A methionine on one helix of the target, kinesin light chain, stood out at the binding site: both chains of the starting antibody Fv rested against it. A lysine flanked it on either side, placing a nonpolar side chain between two positive charges.

Target sequence: MKLGADHPDTLISMGNLALTYSNQGRWEAAEELEVQVLETRKMKLGADHPDTLTSMGNLASTYSNQGRWEAAEELEVQVLETRKMKLGADHPDILISISNLASTYSNQGR

Starting design: VH: QVQLQQSGGGSVKPGGSLKLSCSASGFTSSNPKASWVRQTPEKRLEWVASMALGDYTAYPDTVKGRFTISRDTVKNIVYLQMSSLRSEDTAMYYCVRSHLFLRYWGQGTTVTVSS VL: DVLLTQTPLSLPVSLGEQASISCRSSQSSGPSGALNDLEWYLQKPGQSPKLLIYKVSKRASGVPDRFSGSGSGTDFTLKISRVEAEDLGIYYCFQSNQVPYTFGGGTKLEIK

The structures were computed, and each outcome reflects a prediction about the interface rather than a measured affinity. Numbering runs sequentially along each chain. Antibody residues are marked heavy or light, and all others, including that methionine, Met43, belong to the target. Each trial edited the incumbent, the best design up to that point.

## Trial 1: light N97E + V99M

In CDR-L3, light Asn97 grazed Lys42 and Ala47, while light Val99 rested on Met43. With glutamate and methionine in their places, predicted affinity fell. The variant could not be placed reliably on the target, and neither edit could be blamed alone.

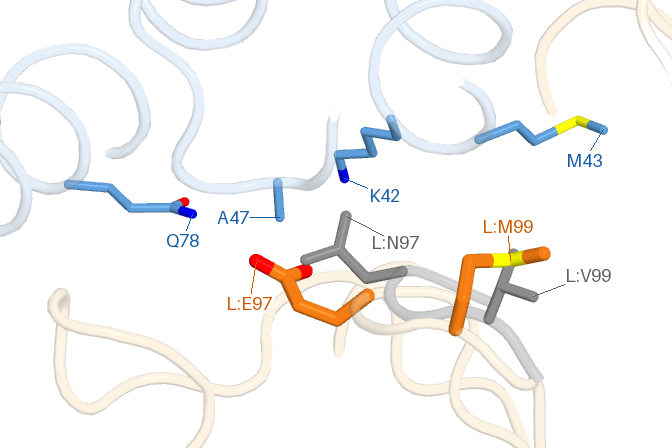
Light N97E + V99M near Lys42, Met43 and Ala47, with old side chains in gray, new ones in orange and target residues in blue. Only one of the repeated predictions is pictured each time, with dashes for its possible hydrogen bonds; some don't hold up in repeat predictions, and the text doesn't count them.

## Trial 2: heavy A58L

This edit enlarged heavy Ala58, a CDR-H2 residue lying against Met43. Predicted affinity fell. No dependable model of the complex emerged, but a space suited to a methyl group may have been too tight for leucine.

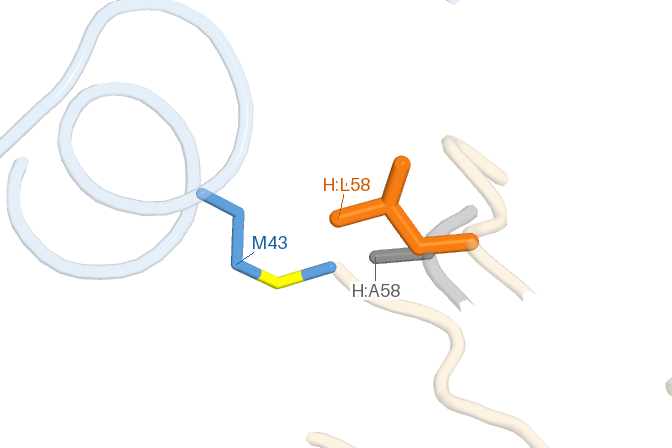
Heavy A58L beside Met43.

## Trial 3: heavy S30V + Y56A

Heavy Ser30 in CDR-H1 hydrogen-bonded to Glu32, and heavy Tyr56 in CDR-H2 covered Thr40, Met43 and Lys44. Substituting valine and alanine lowered predicted affinity and left the binding geometry uncertain. Losing the serine hydroxyl, the aromatic ring or both could have been responsible.

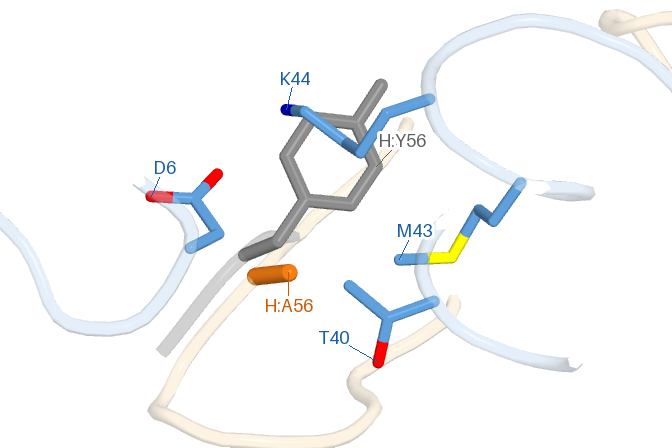
Heavy Y56A with Thr40, Met43 and Lys44.

## Trial 4: light K58I

Isoleucine replaced light Lys58, a CDR-L2 residue just within reach of Glu74. Predicted affinity dropped. Although the new contacts were unresolved, the lysine may have supplied a useful attraction, since opposite charges interact even without close packing.

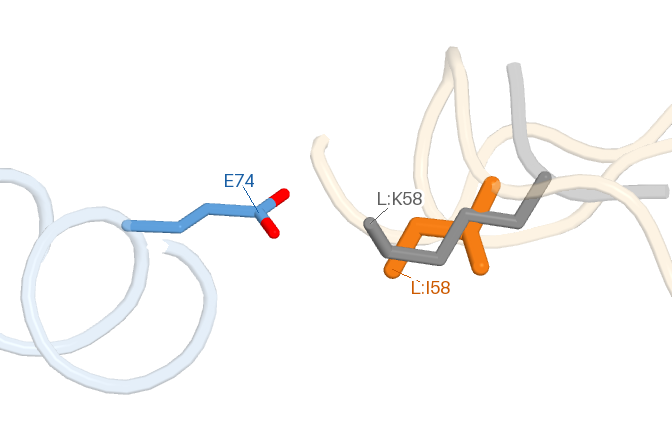
Light K58I near Glu74.

## Trial 5: heavy Y56L

Here leucine took the place of heavy Tyr56, the ring over Thr40, Met43 and Lys44. The result was a fall in predicted affinity, with no trustworthy structure. Hydrophobic character alone apparently could not replace a broad, flat ring.

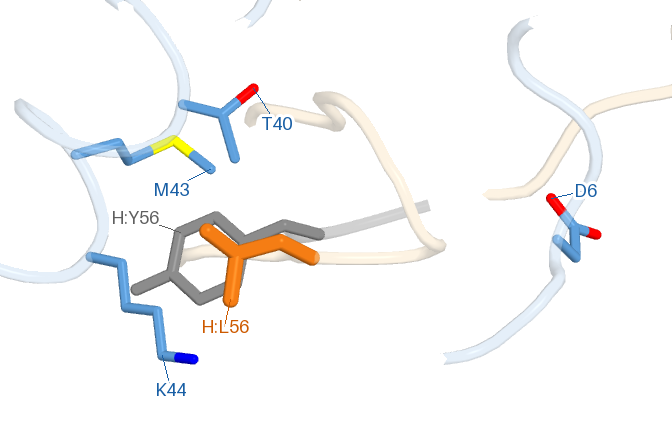
Heavy Y56L with Thr40, Met43 and Lys44.

## Trial 6: light D37K

Light Asp37 in CDR-L1 formed a salt bridge with Lys42. When its charge was reversed, predicted affinity fell. The complex could not be modelled with confidence, but the edit probably turned an attraction into a repulsion.

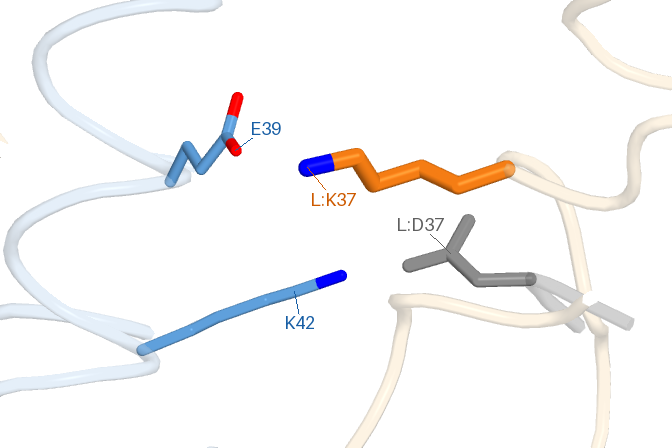
Light D37K with Glu39 and Lys42.

## Trial 7: heavy G54L

Heavy Gly54 in CDR-H2 brushed Ala5, Asp6 and Thr10. Leucine there lowered predicted affinity, so the starting design remained the incumbent. Without a reliable structure, a poor fit of nonpolar bulk beside this partly polar patch was only a possible explanation.

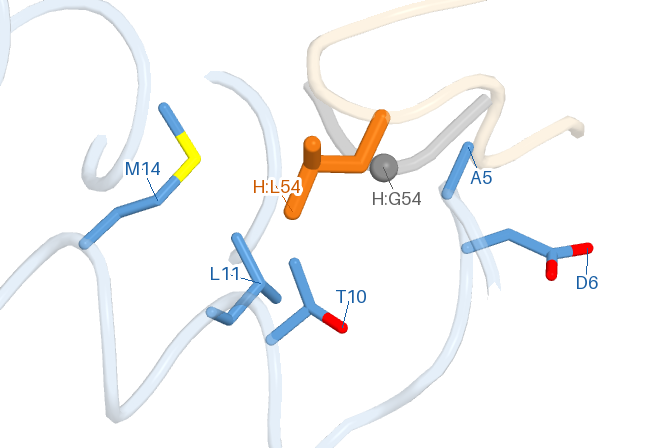
Heavy G54L near Ala5, Asp6 and Thr10.

## Trial 8: heavy G54D

The same glycine, with its faint contacts to Ala5, Asp6 and Thr10, became aspartate. Predicted affinity rose, and the variant became the incumbent. Heavy Asp54 settled against Thr10, although heavy Ser30 lost a hydrogen bond to Glu32 and heavy Leu53 lost its packing against Leu11. Comparison with leucine suggested that the position had room for a side chain but preferred a short, polar or acidic one.

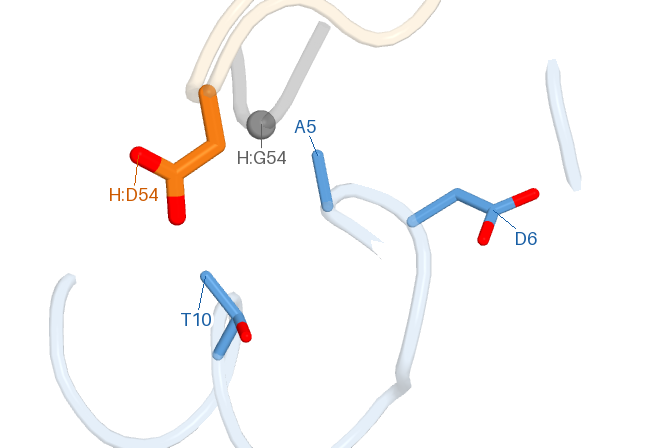
Heavy G54D near Ala5, Asp6 and Thr10.

## Trial 9: heavy L53V + D54Y + Y56F + light G33L

Heavy Leu53 touched Met14, Gln36 and Val37 and made a backbone hydrogen bond to Thr40. Heavy Asp54 met Thr10, heavy Tyr56 spanned Asp6, Thr40, Met43 and Lys44, and light Gly33 in CDR-L1 had no lasting contact. Changing all four sent predicted affinity down sharply. No clear binding arrangement remained, and one damaging edit could have masked the effects of the others.

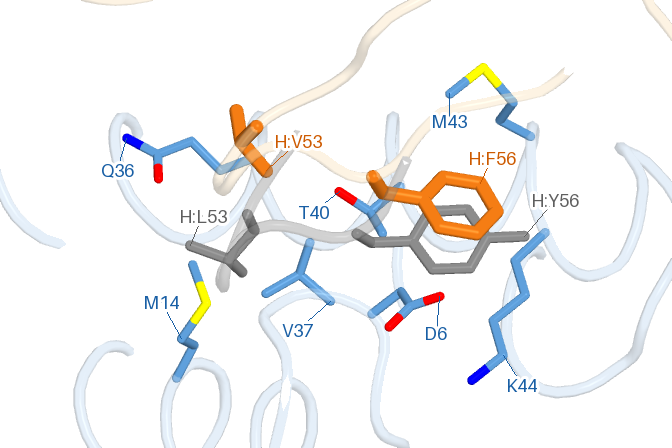
Heavy L53V + Y56F with Met14, Gln36, Met43 and Lys44.

## Trial 10: light N36H

Histidine replaced light Asn36, which hydrogen-bonded to Gln78 from CDR-L1. Predicted affinity was essentially unchanged, and the incumbent stayed. The ring lay against Gln78, perhaps compensating for the lost hydrogen bond.

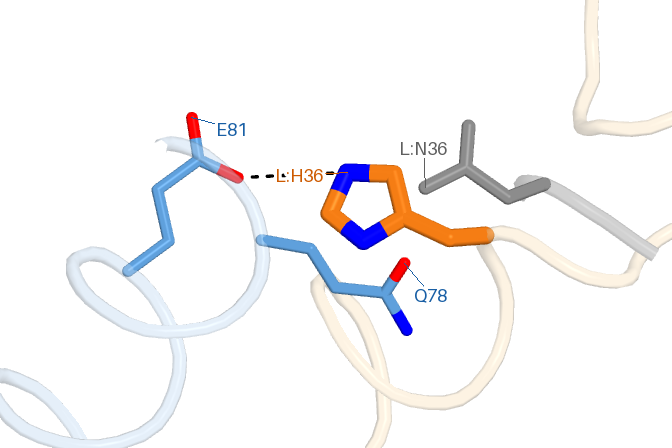
Light N36H with Gln78 and Glu81.

## Trial 11: light N36L

Light Asn36, the hydrogen-bond partner of Gln78, next became leucine. Predicted affinity fell, even though the leucine packed against Gln78 and light Tyr101 gained contact with Met43. The glutamine's amide probably favored a polar neighbor.

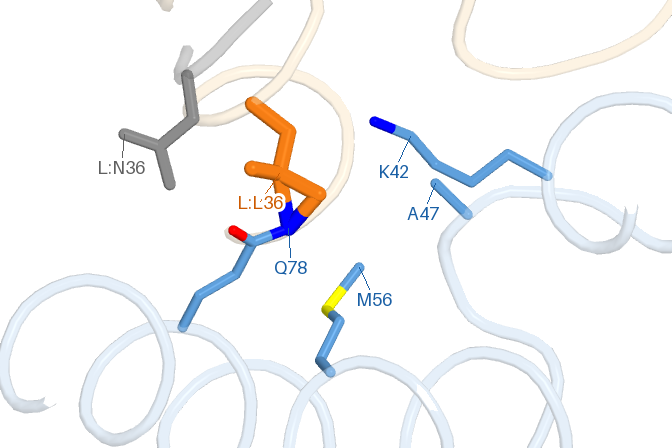
Light N36L with Lys42, Ala47 and Gln78.

## Trial 12: heavy L53V

This edit shortened heavy Leu53, which lay against Met14, Gln36 and Val37 and bonded through its backbone to Thr40. Predicted affinity rose, and the edit was carried forward. Valine kept only the Met14 and Gln36 contacts, so contacts alone did not explain the gain; a compact side chain may simply have fitted with less strain. The fall in trial 9 therefore probably came from the other edits or their combination.

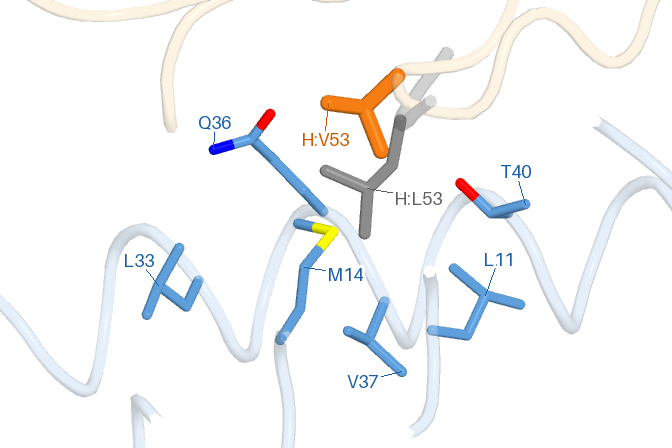
Heavy L53V among Met14, Gln36, Val37 and Thr40.

## Trial 13: heavy S50F + V53Y + light S32H + N97T

In CDR-H2, heavy Ser50 skimmed Met43 and heavy Val53 met Met14 and Gln36. Light Ser32 in CDR-L1 rested on Thr82, while light Asn97 grazed Lys42 and Ala47. Together the edits caused a steep fall in predicted affinity, with no convincing placement on the target. Two new aromatic rings may have crowded CDR-H2, though no edit was tested separately.

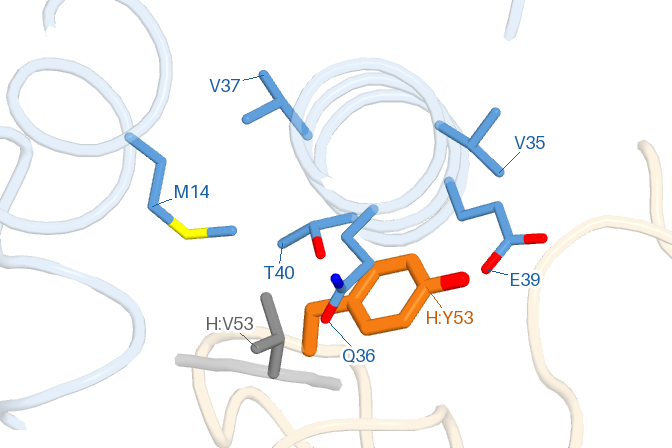
Heavy V53Y near Met14 and Gln36, with the variant laid onto the earlier design's pose.

## Trial 14: heavy V53H

Histidine was substituted for heavy Val53, against Met14 and Gln36. Predicted affinity declined. The histidine kept Gln36 and hydrogen-bonded to Glu39 but left Met14. Heavy Asp54 lost its packing against Thr10 and Leu11, as did heavy His99 against Glu32. New backbone hydrogen bonds, from light Ser96 to Lys42 and light Asn97 to Ala47, apparently could not repay those losses.

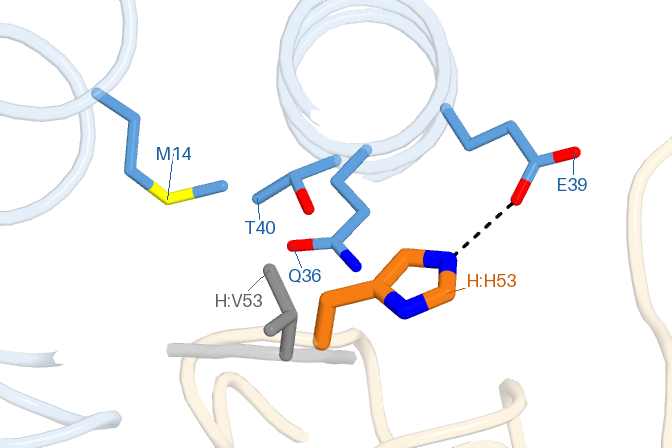
Heavy V53H with Met14, Gln36 and Glu39.

## Trial 15: heavy Y56F + S98T

Heavy Tyr56 now lay on Met43 and Lys44, whereas heavy Ser98 in CDR-H3 had no consistent target contact. Phenylalanine and threonine together raised predicted affinity, giving a new incumbent. The ring kept both partners, and the threonine gained none. The tyrosine hydroxyl thus seemed dispensable, but the contacts did not reveal which edit helped.

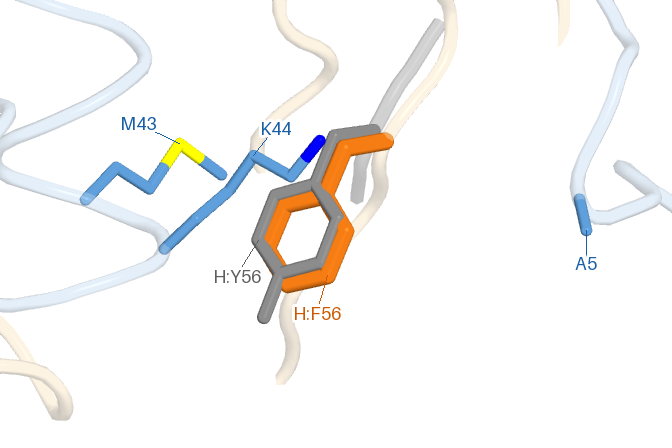
Heavy Y56F with Met43 and Lys44.

## Trial 16: light N36T

Threonine replaced light Asn36, still hydrogen-bonded to Gln78. Predicted affinity held about level, and the edit was not kept. Threonine scarcely reached Gln78, suggesting, alongside histidine and leucine, that polarity mattered more here than that particular bond.

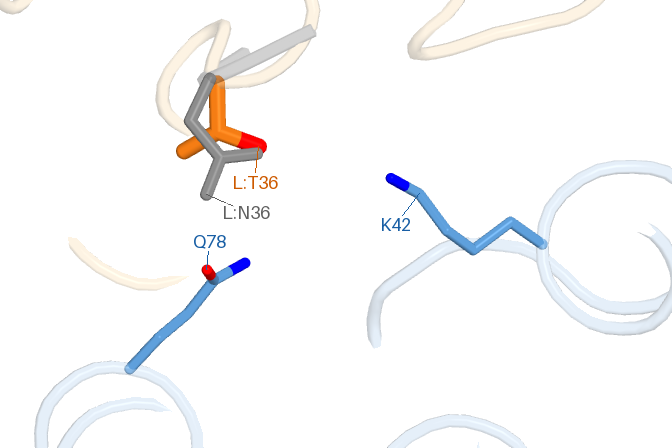
Light N36T with Lys42 and Gln78.

## Trial 17: heavy S30Y + H99R + light N36H + V99L

Heavy Ser30 no longer had a steady partner, and heavy His99 in CDR-H3 only brushed Glu32. Light Asn36 bonded to Gln78, while light Val99 made marginal contact with Met43. Predicted affinity rose, and all four edits entered the incumbent.

Heavy Tyr30 packed against Leu17 and Leu33, and heavy Arg99 formed a salt bridge with Glu32. Light His36 rested on Gln78, and light Leu99 still hardly met Met43. The new hydrophobic contact and charge pair were plausible contributors, although neither was isolated.

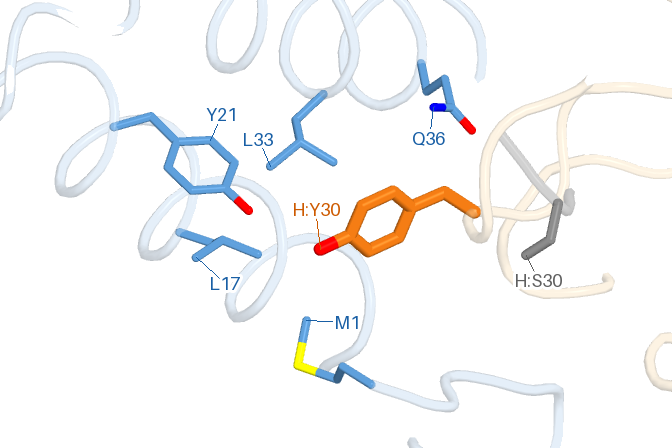
Heavy S30Y near Leu17, Tyr21 and Leu33, with the old binder laid onto the new pose.

## Trial 18: heavy D54L

By this stage heavy Asp54 touched Thr10 and Leu11 and formed a salt bridge with Lys44. On replacement with leucine, predicted affinity fell sharply. Leucine contacted Ala5, Thr10 and Leu11 but could not pair with the lysine. The antibody shifted, losing the packing of heavy Tyr30 on Leu17, heavy Ser50 on Met43 and heavy Leu100 on Glu31. The aspartate's charge had probably helped position the wider interface.

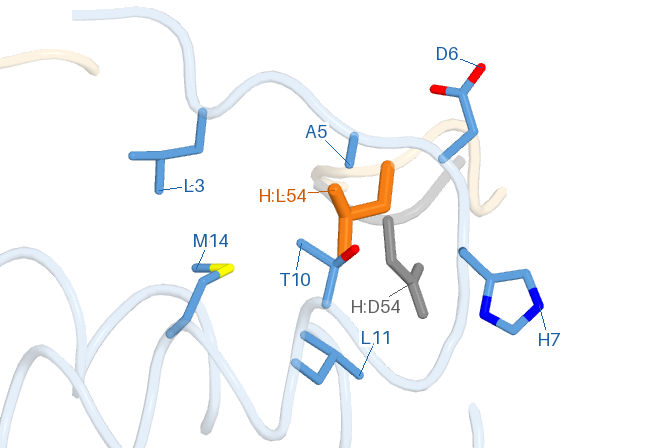
Heavy D54L with Ala5, Thr10 and Leu11.

## The final design

The best design came from trial 17, with predicted affinity far above that of the start. It carried heavy S30Y + L53V + G54D + Y56F + S98T + H99R and light N36H + V99L, and its interface was modelled with confidence.

Final sequence: VH: QVQLQQSGGGSVKPGGSLKLSCSASGFTSYNPKASWVRQTPEKRLEWVASMAVDDFTAYPDTVKGRFTISRDTVKNIVYLQMSSLRSEDTAMYYCVRTRLFLRYWGQGTTVTVSS VL: DVLLTQTPLSLPVSLGEQASISCRSSQSSGPSGALHDLEWYLQKPGQSPKLLIYKVSKRASGVPDRFSGSGSGTDFTLKISRVEAEDLGIYYCFQSNQLPYTFGGGTKLEIK

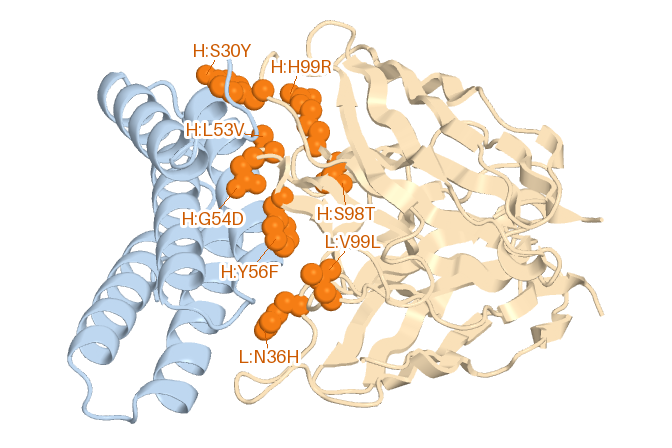
The whole final complex, with the target in pale blue, the binder in pale orange and side chains that differ from the start as orange spheres.

The predictions favored a closely fitted CDR-H2: compact, nonpolar heavy Val53 against Met14 and Gln36, acidic heavy Asp54 beside Thr10 and Lys44, aromatic heavy Phe56 over Met43, and small heavy Ala58. Heavy Tyr30 extended the packing to Leu17 and Leu33, while heavy Leu100 and heavy Phe101, never edited, covered Val35.

Around this core they favored complementary charges, pairing light Asp37 with Lys42, light Lys58 with Glu74 and, on less direct evidence, heavy Arg99 with Glu32. Light position 36 accepted several polar residues beside Gln78. The predictions argued against reversing the charge of light Asp37 or removing that of light Lys58, adding bulk at heavy positions 53 and 58, and placing leucine at heavy positions 54 and 56 or light position 36.